# Side-chain replacements in a nanobody against a STAS-like protein

The target is a STAS-like domain-containing protein from Paenibacillus.

Target sequence: MEIKIQNIVGDNCITREDGQKVYELIFPLLQRKDVVTLDFNNIGVFTSPFLNSAIGPLFKDFSREELREQLLFVNINSVGKSLMKIVIENSSRYYSDEKFRKVHDDILSENEDDGEEN

Starting nanobody, numbered sequentially along the chain: DVQLVESGGGVVQPGGSLRLSCVASGYISSIHRVGWYRQAPGKEREKVAHILSSGRTNYADSAKGRFTISRDESKNTVYLQMNSLRPEDTAAYYCRAFTEWGSDDYWGQGTLVTVSS

The predicted pose of the binder on its target:
Amino acid sequence: MEIKIQNIVGDNCITREDGQKVYELIFPLLQRKDVVTLDFNNIGVFTSPFLNSAIGPLFKDFSREELREQLLFVNINSVGKSLMKIVIENSSRYYSDEKFRKVHDDILSENEDDGEEN
Amino acid sequence: DVQLVESGGGVVQPGGSLRLSCVASGYISSIHRVGWYRQAPGKEREKVAHILSSGRTNYADSAKGRFTISRDESKNTVYLQMNSLRPEDTAAYYCRAFTEWGSDDYWGQGTLVTVSS
């Protein structure tokens, strides 16, 4: 599935609110195991608030490996690439630590045996 | 940079088969995904299939059951085996390679497939 970001947010990727729109659009597609290509053609400006709200929370519900296989960022300018790298790394690290604690607690509890989202 | 050269296109009858090849050269160690895309006259370019560096594959609904993507790492080549071809498969077929997260992507020049009686 290819999504032209300009059609969602206009010419610039600035606000948390616009980032949330992108997040809400792609989350159900990722849940269905769709491959999602985000096309940033014609986007001039990127901000950390936008990318943190659009992409960061995905790492709560999907592993880094799942996202690496299902999610592509194409036609993104050099600033956007740099910010996206930082957001992916920070979000991946943050939610990986939370998942480590959750798995550890599950082992100790013995009452949880579901597959969990990984 | 990465260069991609497609080959194997041609004219076939309905029900026929073709195997497309995409040979990659240059800085190919950075490539994590290779896909086949197609563009019929007057239509937008669409994904047909891809293969990840892990070997995992993904197909468009129109390709499932008829097309197979595969890789020969020793030749730096990705193939698209196309079986049970139909007139609607007539298009220019393009190879596309992606670095991790698609931060860079590269296109081949395309190879033409014509399915007609």

All structures here are modelled, so every effect on binding is a prediction and not a measurement.

## Phe98 to Met and Trp101 to Ser

This mutant is far inferior by the score to its parent, the starting nanobody, and has no reliable docking position. In the parent's CDR3 loop, Phe98 rests on Leu72 and Val74 of a target strand. Trp101 lies against the target's Leu67, Arg68, Phe73 and Ile88, and its backbone hydrogen-bonds to that of Phe73. Losing both aromatic rings probably removes much of the hydrophobic contact, though the two effects cannot be separated.

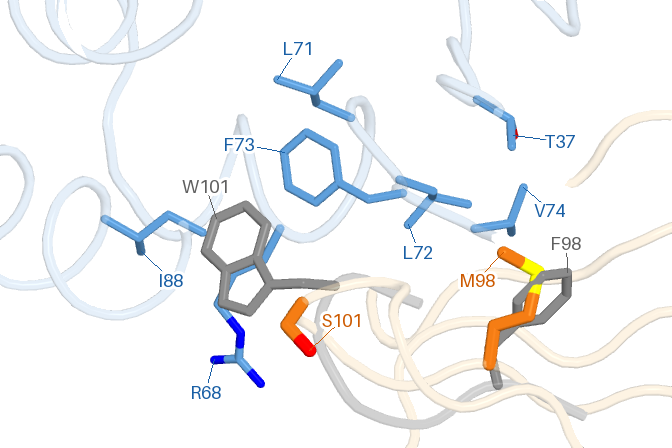
Phe98 to Met and Trp101 to Ser near target Leu72, Phe73, Val74 and Ile88, with old side chains gray, new ones orange and target residues blue. Dashes in these pictures mark polar contacts in a single prediction; the description keeps to bonds found in a majority of the models.

## Glu100 to Asp and Gly102 to Phe

The modelled interaction gets much weaker, leaving no dependable pose. The parent's Glu100, in CDR3, lies along target Arg68 and forms a salt bridge with it, while Gly102 only grazes the target strand from Leu72 to Val74. Aspartate shortens the acid's reach and phenylalanine adds a ring where there was no side chain. Either could be responsible.

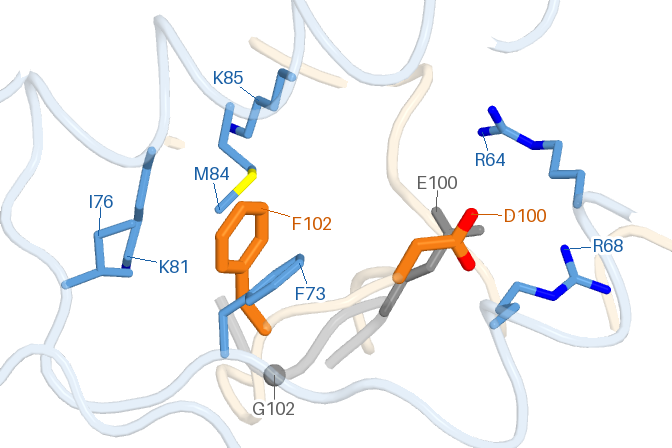
Glu100 to Asp and Gly102 to Phe, with target Arg68, Phe73, Lys81 and Met84.

## Glu100 to Pro and Gly102 to Asn

By the score, this pair is far inferior to the parent, and its placement is uncertain. Proline cannot form the salt bridge to target Arg68. Both replacements also restrict the backbone, which may disturb the loop on either side of the nanobody's Trp101.

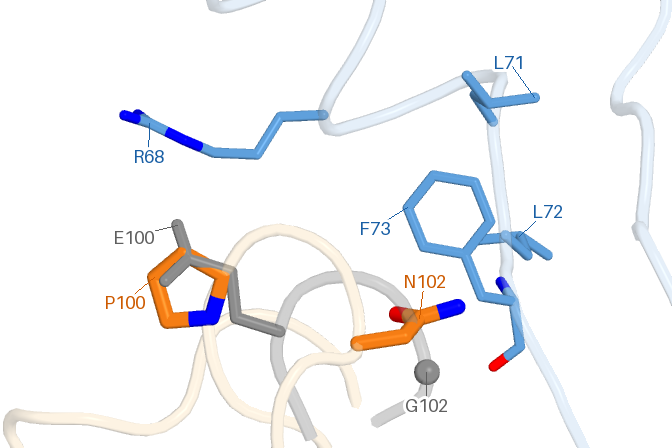
Glu100 to Pro and Gly102 to Asn, with target Arg68, Leu72 and Phe73.

## Gly102 to Tyr

This single replacement makes the modelled interaction much weaker, and no convincing complex emerges. A residue with little contact can therefore still matter. Glycine may let CDR3 sit close to the target strand, or adopt a backbone shape that tyrosine disfavors.

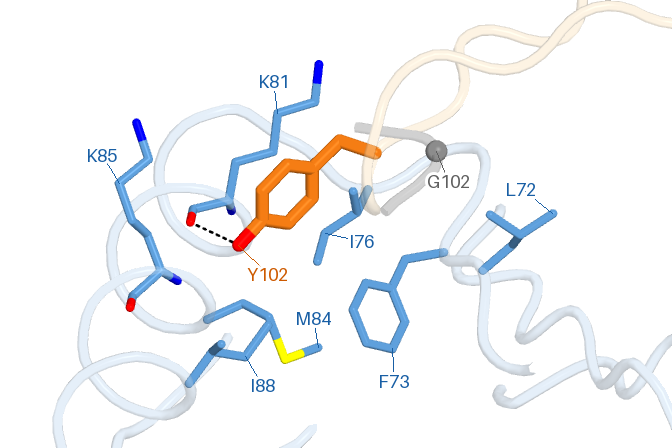
Gly102 to Tyr, with target Leu72, Phe73, Lys81 and Met84.

## Arg33 to Lys and Phe98 to Asp

The mutant is far inferior by the score and lacks a settled pose. The parent's Arg33, in CDR1, hydrogen-bonds to the backbone of target Arg68 and Glu69 and leans on Leu72. Lysine keeps the charge but offers fewer hydrogen-bonding directions. Aspartate at 98 brings a charge to the nonpolar target pair Leu72 and Val74, a second plausible cost.

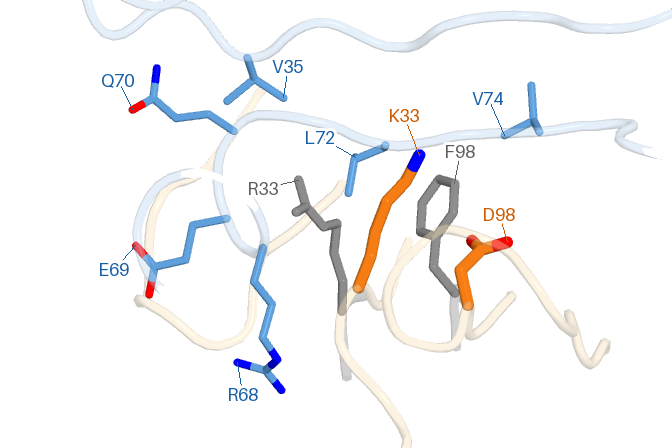
Arg33 to Lys and Phe98 to Asp, with target Arg68, Glu69, Leu72 and Val74.

## Arg56 to His

The modelled interaction becomes much weaker. In the parent, Arg56 of CDR2 runs alongside Glu69 on a target helix and forms a salt bridge with it, whereas histidine scarcely reaches that residue. Being shorter and mostly uncharged, it is probably a poor partner for the carboxylate.

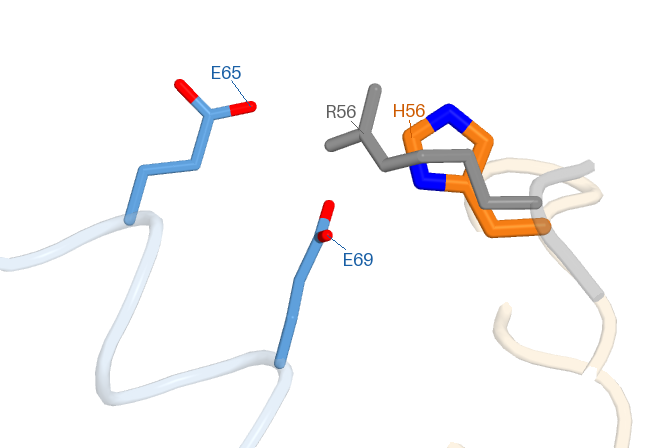
Arg56 to His, with target Glu65 and Glu69.

## Phe98 to Tyr

One added hydroxyl leaves this mutant far inferior by the score. Tyrosine still contacts target Val74 but loses Leu72, and the nanobody's His50 also parts from target Val35. The polar group may keep the ring from seating across both hydrophobic strand residues.

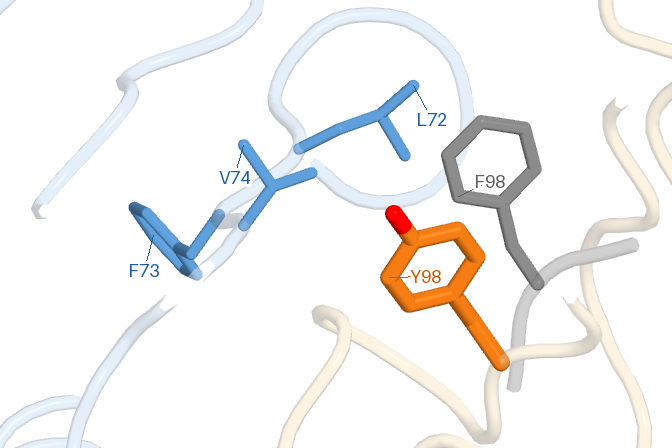
Phe98 to Tyr, with target Leu72, Phe73 and Val74.

## Arg33 to Met and Leu52 to Lys

Together these make the modelled interaction far weaker, with no trustworthy pose. Methionine cannot donate the hydrogen bonds that Arg33 makes to the target backbone. Leu52, in CDR2, rests against target Glu69, so lysine might seem a suitable partner for that acid, but the double mutant cannot show its individual effect.

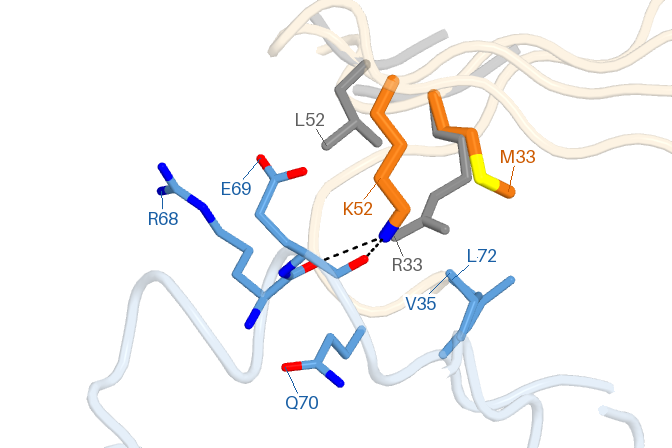
Arg33 to Met and Leu52 to Lys, with target Arg68, Glu69 and Leu72.

## His32 to Phe

This mutant is superior by the score and becomes the new parent. Histidine at this CDR1 position hydrogen-bonds to target Arg68, while phenylalanine lies against both Arg68 and Glu69. Long charged side chains have nonpolar stems, and covering them with a ring appears to be worth more here than the hydrogen bond.

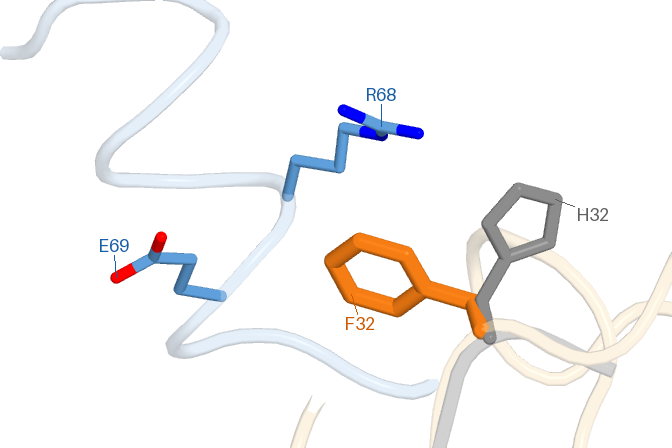
His32 to Phe, with target Arg68 and Glu69.

## Phe98 to Tyr, with Phe32 in place

The modelled interaction is much weaker than that of the new parent. This time tyrosine keeps target Leu72 and loses Val74. In both backgrounds it covers only one of the two residues that phenylalanine spans, which suggests that this patch suits a wholly nonpolar ring.

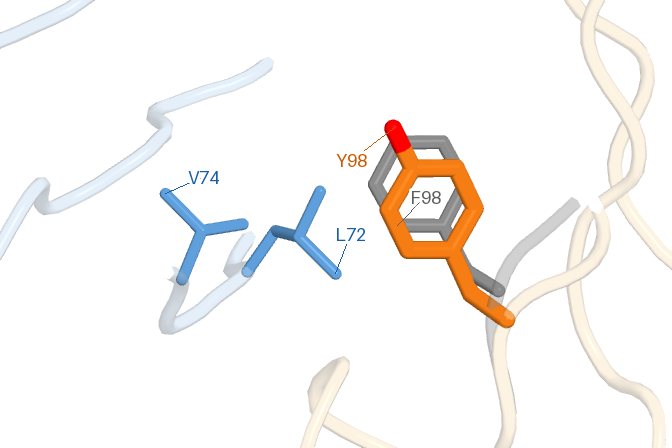
Phe98 to Tyr, with target Leu72 and Val74.

## Leu52 to Met and Trp101 to Tyr

The score places this mutant far below the parent, and the model cannot dock it reliably. Methionine substitutes a flexible chain for the branched one beside target Glu69. Tyrosine brings a smaller, hydroxyl-bearing ring to the site among target Leu67, Arg68, Phe73 and Ile88. The pair alone does not reveal which matters.

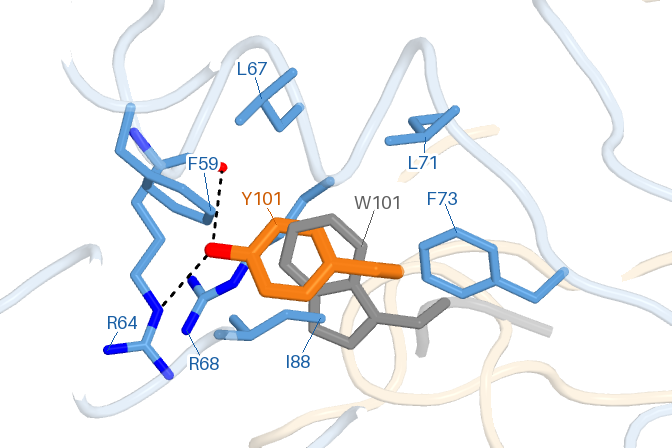
Trp101 to Tyr, with target Leu67, Arg68, Phe73 and Ile88.

## Trp101 to Tyr

With Leu52 retained, the modelled interaction is still far weaker than the parent's, and the pose is again unresolved. The Trp101 replacement is thus enough to cause such a loss. Aromatic character alone seems insufficient, and the site probably needs the breadth of tryptophan's two fused rings.

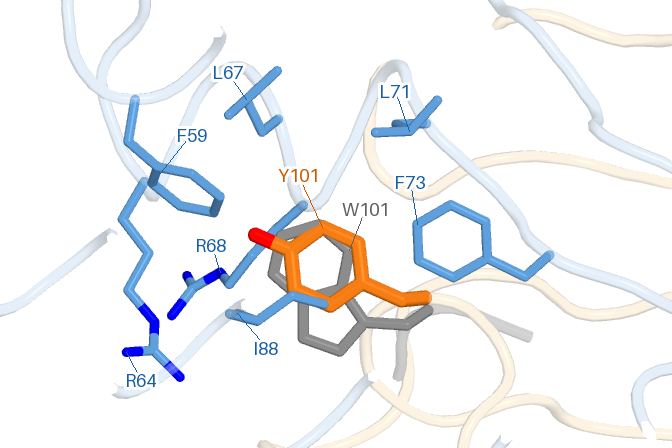
Trp101 to Tyr, with target Phe59, Leu67, Phe73 and Ile88.

## Asp104 to Asn

The score is essentially unchanged, and the parent is kept. The salt bridge between this CDR3 aspartate and target Lys81 becomes a hydrogen bond from asparagine. A neutral polar partner apparently serves about as well as a charged one here.

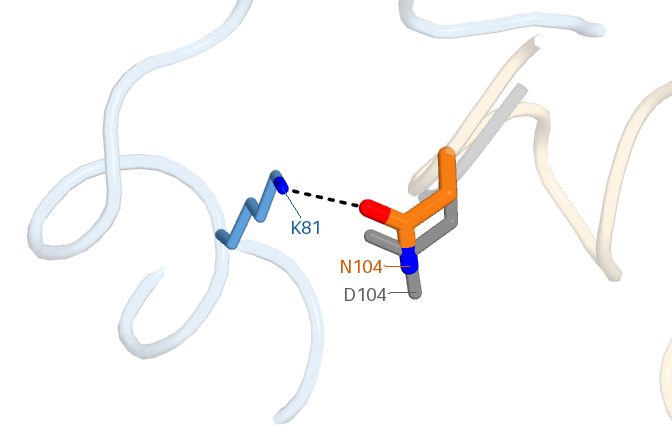
Asp104 to Asn, with target Lys81.

## Phe32 to Gly

The modelled interaction weakens sharply, and the nanobody has no well-defined position. Glycine removes the ring that covers target Arg68 and Glu69 and may also loosen CDR1. Since histidine and phenylalanine both support a complex, a substantial side chain seems to be needed.

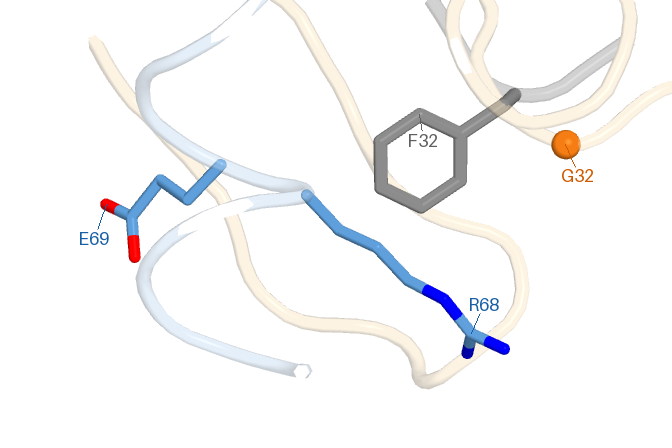
Phe32 to Gly, with target Arg68 and Glu69.

## Arg33 to Glu

Reversing this charge gives a mutant far inferior by the score, without a credible pose. In the current parent, Arg33 hydrogen-bonds to the backbone of target Glu69 and contacts Leu72. Glutamate cannot act as the same donor and may be repelled by Glu69. Of the mutants that replace Arg33, this one isolates its importance.

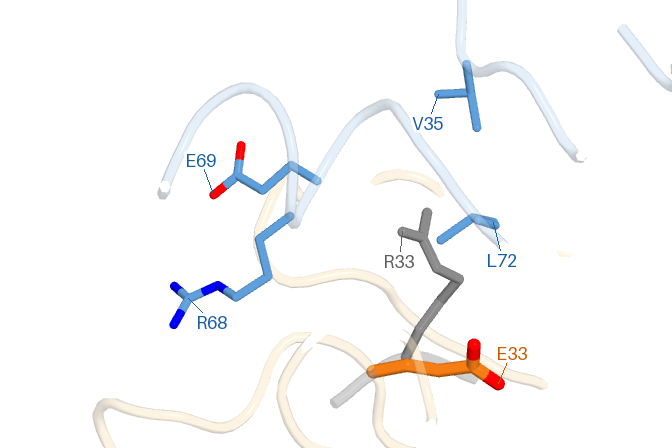
Arg33 to Glu, with target Val35, Arg68, Glu69 and Leu72.

## Glu100 to Asp and Gly102 to Ile

The modelled interaction gets weaker, and the nanobody shifts on the target. Asp100 keeps the salt bridge to target Arg68 but not glutamate's packing. Ile102 reaches target Phe73 and the helical residues Lys81, Met84, Lys85 and Ile88. New hydrogen bonds join the nanobody's Ser54 to target Glu69, and its Trp101 to the backbone of target Leu71.

In exchange, the nanobody loses the Arg33 bond to target Glu69, the Phe98 contact with target Leu72 and the Trp101 backbone bond to target Phe73. A side chain can evidently fit at 102, but in this pair the new contacts seem not to repay the disruption of established ones.

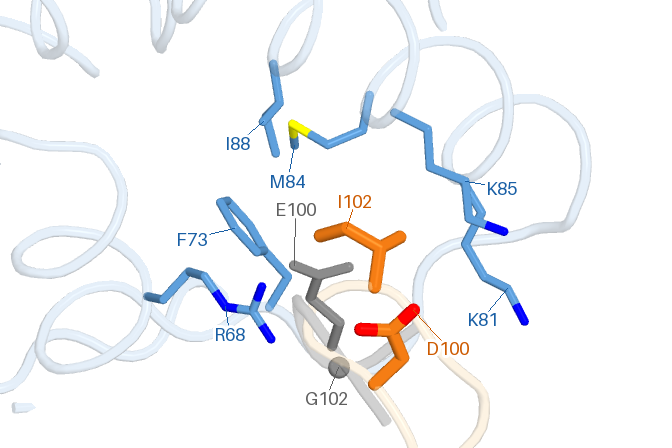
Glu100 to Asp and Gly102 to Ile, with the old binder laid onto the new pose beside target Arg68, Phe73, Met84 and Ile88.

## Trp101 to Phe and Gly102 to Val

This mutant is far inferior by the score, and its docking is indeterminate. Phenylalanine offers less surface than tryptophan to target Leu67, Phe73 and Ile88, while valine constrains the neighboring backbone. The result agrees with earlier losses at both positions without apportioning this one.

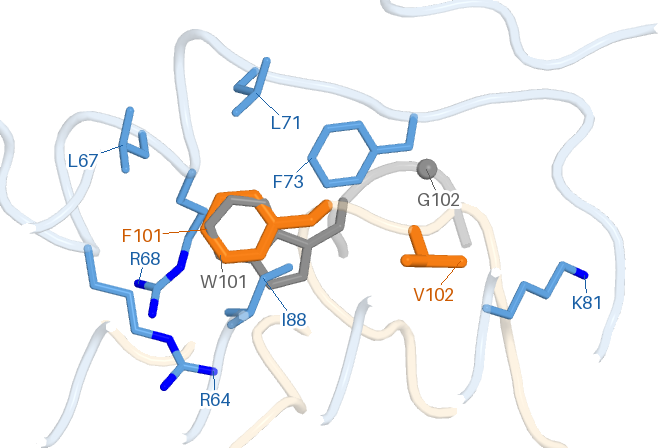
Trp101 to Phe and Gly102 to Val, with target Leu67, Arg68, Phe73 and Ile88.

## Ser103 to Phe and Asp105 to Ser

The modelled interaction gets stronger, and both CDR3 replacements are carried forward. Ser103 makes a backbone hydrogen bond to target Lys81, whereas Phe103 nestles against target Phe73, Lys81, Met84 and Lys85. The nanobody's His50 loses contact with target Val35, but the main anchors remain. Position 105 has no persistent target contact before or after. The new ring is therefore the likelier source of the gain, although neither replacement is tested alone.

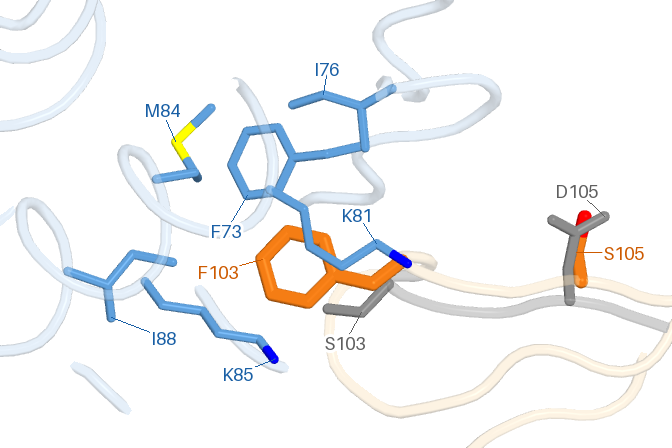
Ser103 to Phe and Asp105 to Ser, with target Phe73, Lys81, Met84 and Lys85.

## The resulting nanobody

The best design combines His32 to Phe, Ser103 to Phe and Asp105 to Ser. It is far superior to the starting nanobody by the score, and its interface is predicted with confidence.

Final sequence: DVQLVESGGGVVQPGGSLRLSCVASGYISSIFRVGWYRQAPGKEREKVAHILSSGRTNYADSAKGRFTISRDESKNTVYLQMNSLRPEDTAAYYCRAFTEWGFDSYWGQGTLVTVSS

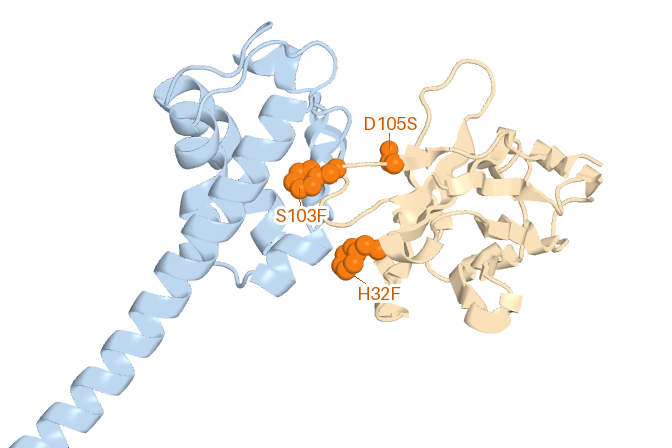
The final complex, with the target pale blue, the binder pale orange and side chains that differ from the start as orange spheres.

## What this target wants from a binder

The predictions favor an aromatic CDR3 covering the target's strand and adjoining helices. Binder Trp101 supplies a broad ring against target Leu67, Arg68, Leu71, Phe73 and Ile88, plus a backbone bond to Phe73. Binder Phe98 spans target Leu72 and Val74. Phenylalanine at 103 appears to suit the patch around target Met84, provided the loop keeps its position.

Around target Arg68 and Glu69, the models favor both complementary charge and nonpolar cover. Binder Glu100 and Phe32 engage Arg68, Arg56 and Leu52 engage Glu69, and Arg33 bonds to the Glu69 backbone. Opposite target Lys81, either aspartate or asparagine serves at binder position 104.

In the binder, the predictions argue against a smaller ring at 101, a hydroxyl on the ring at 98, glycine at 32, and giving up the arginines at 33 and 56. They also favor keeping Gly102, since every mutant that replaces it is inferior by the score.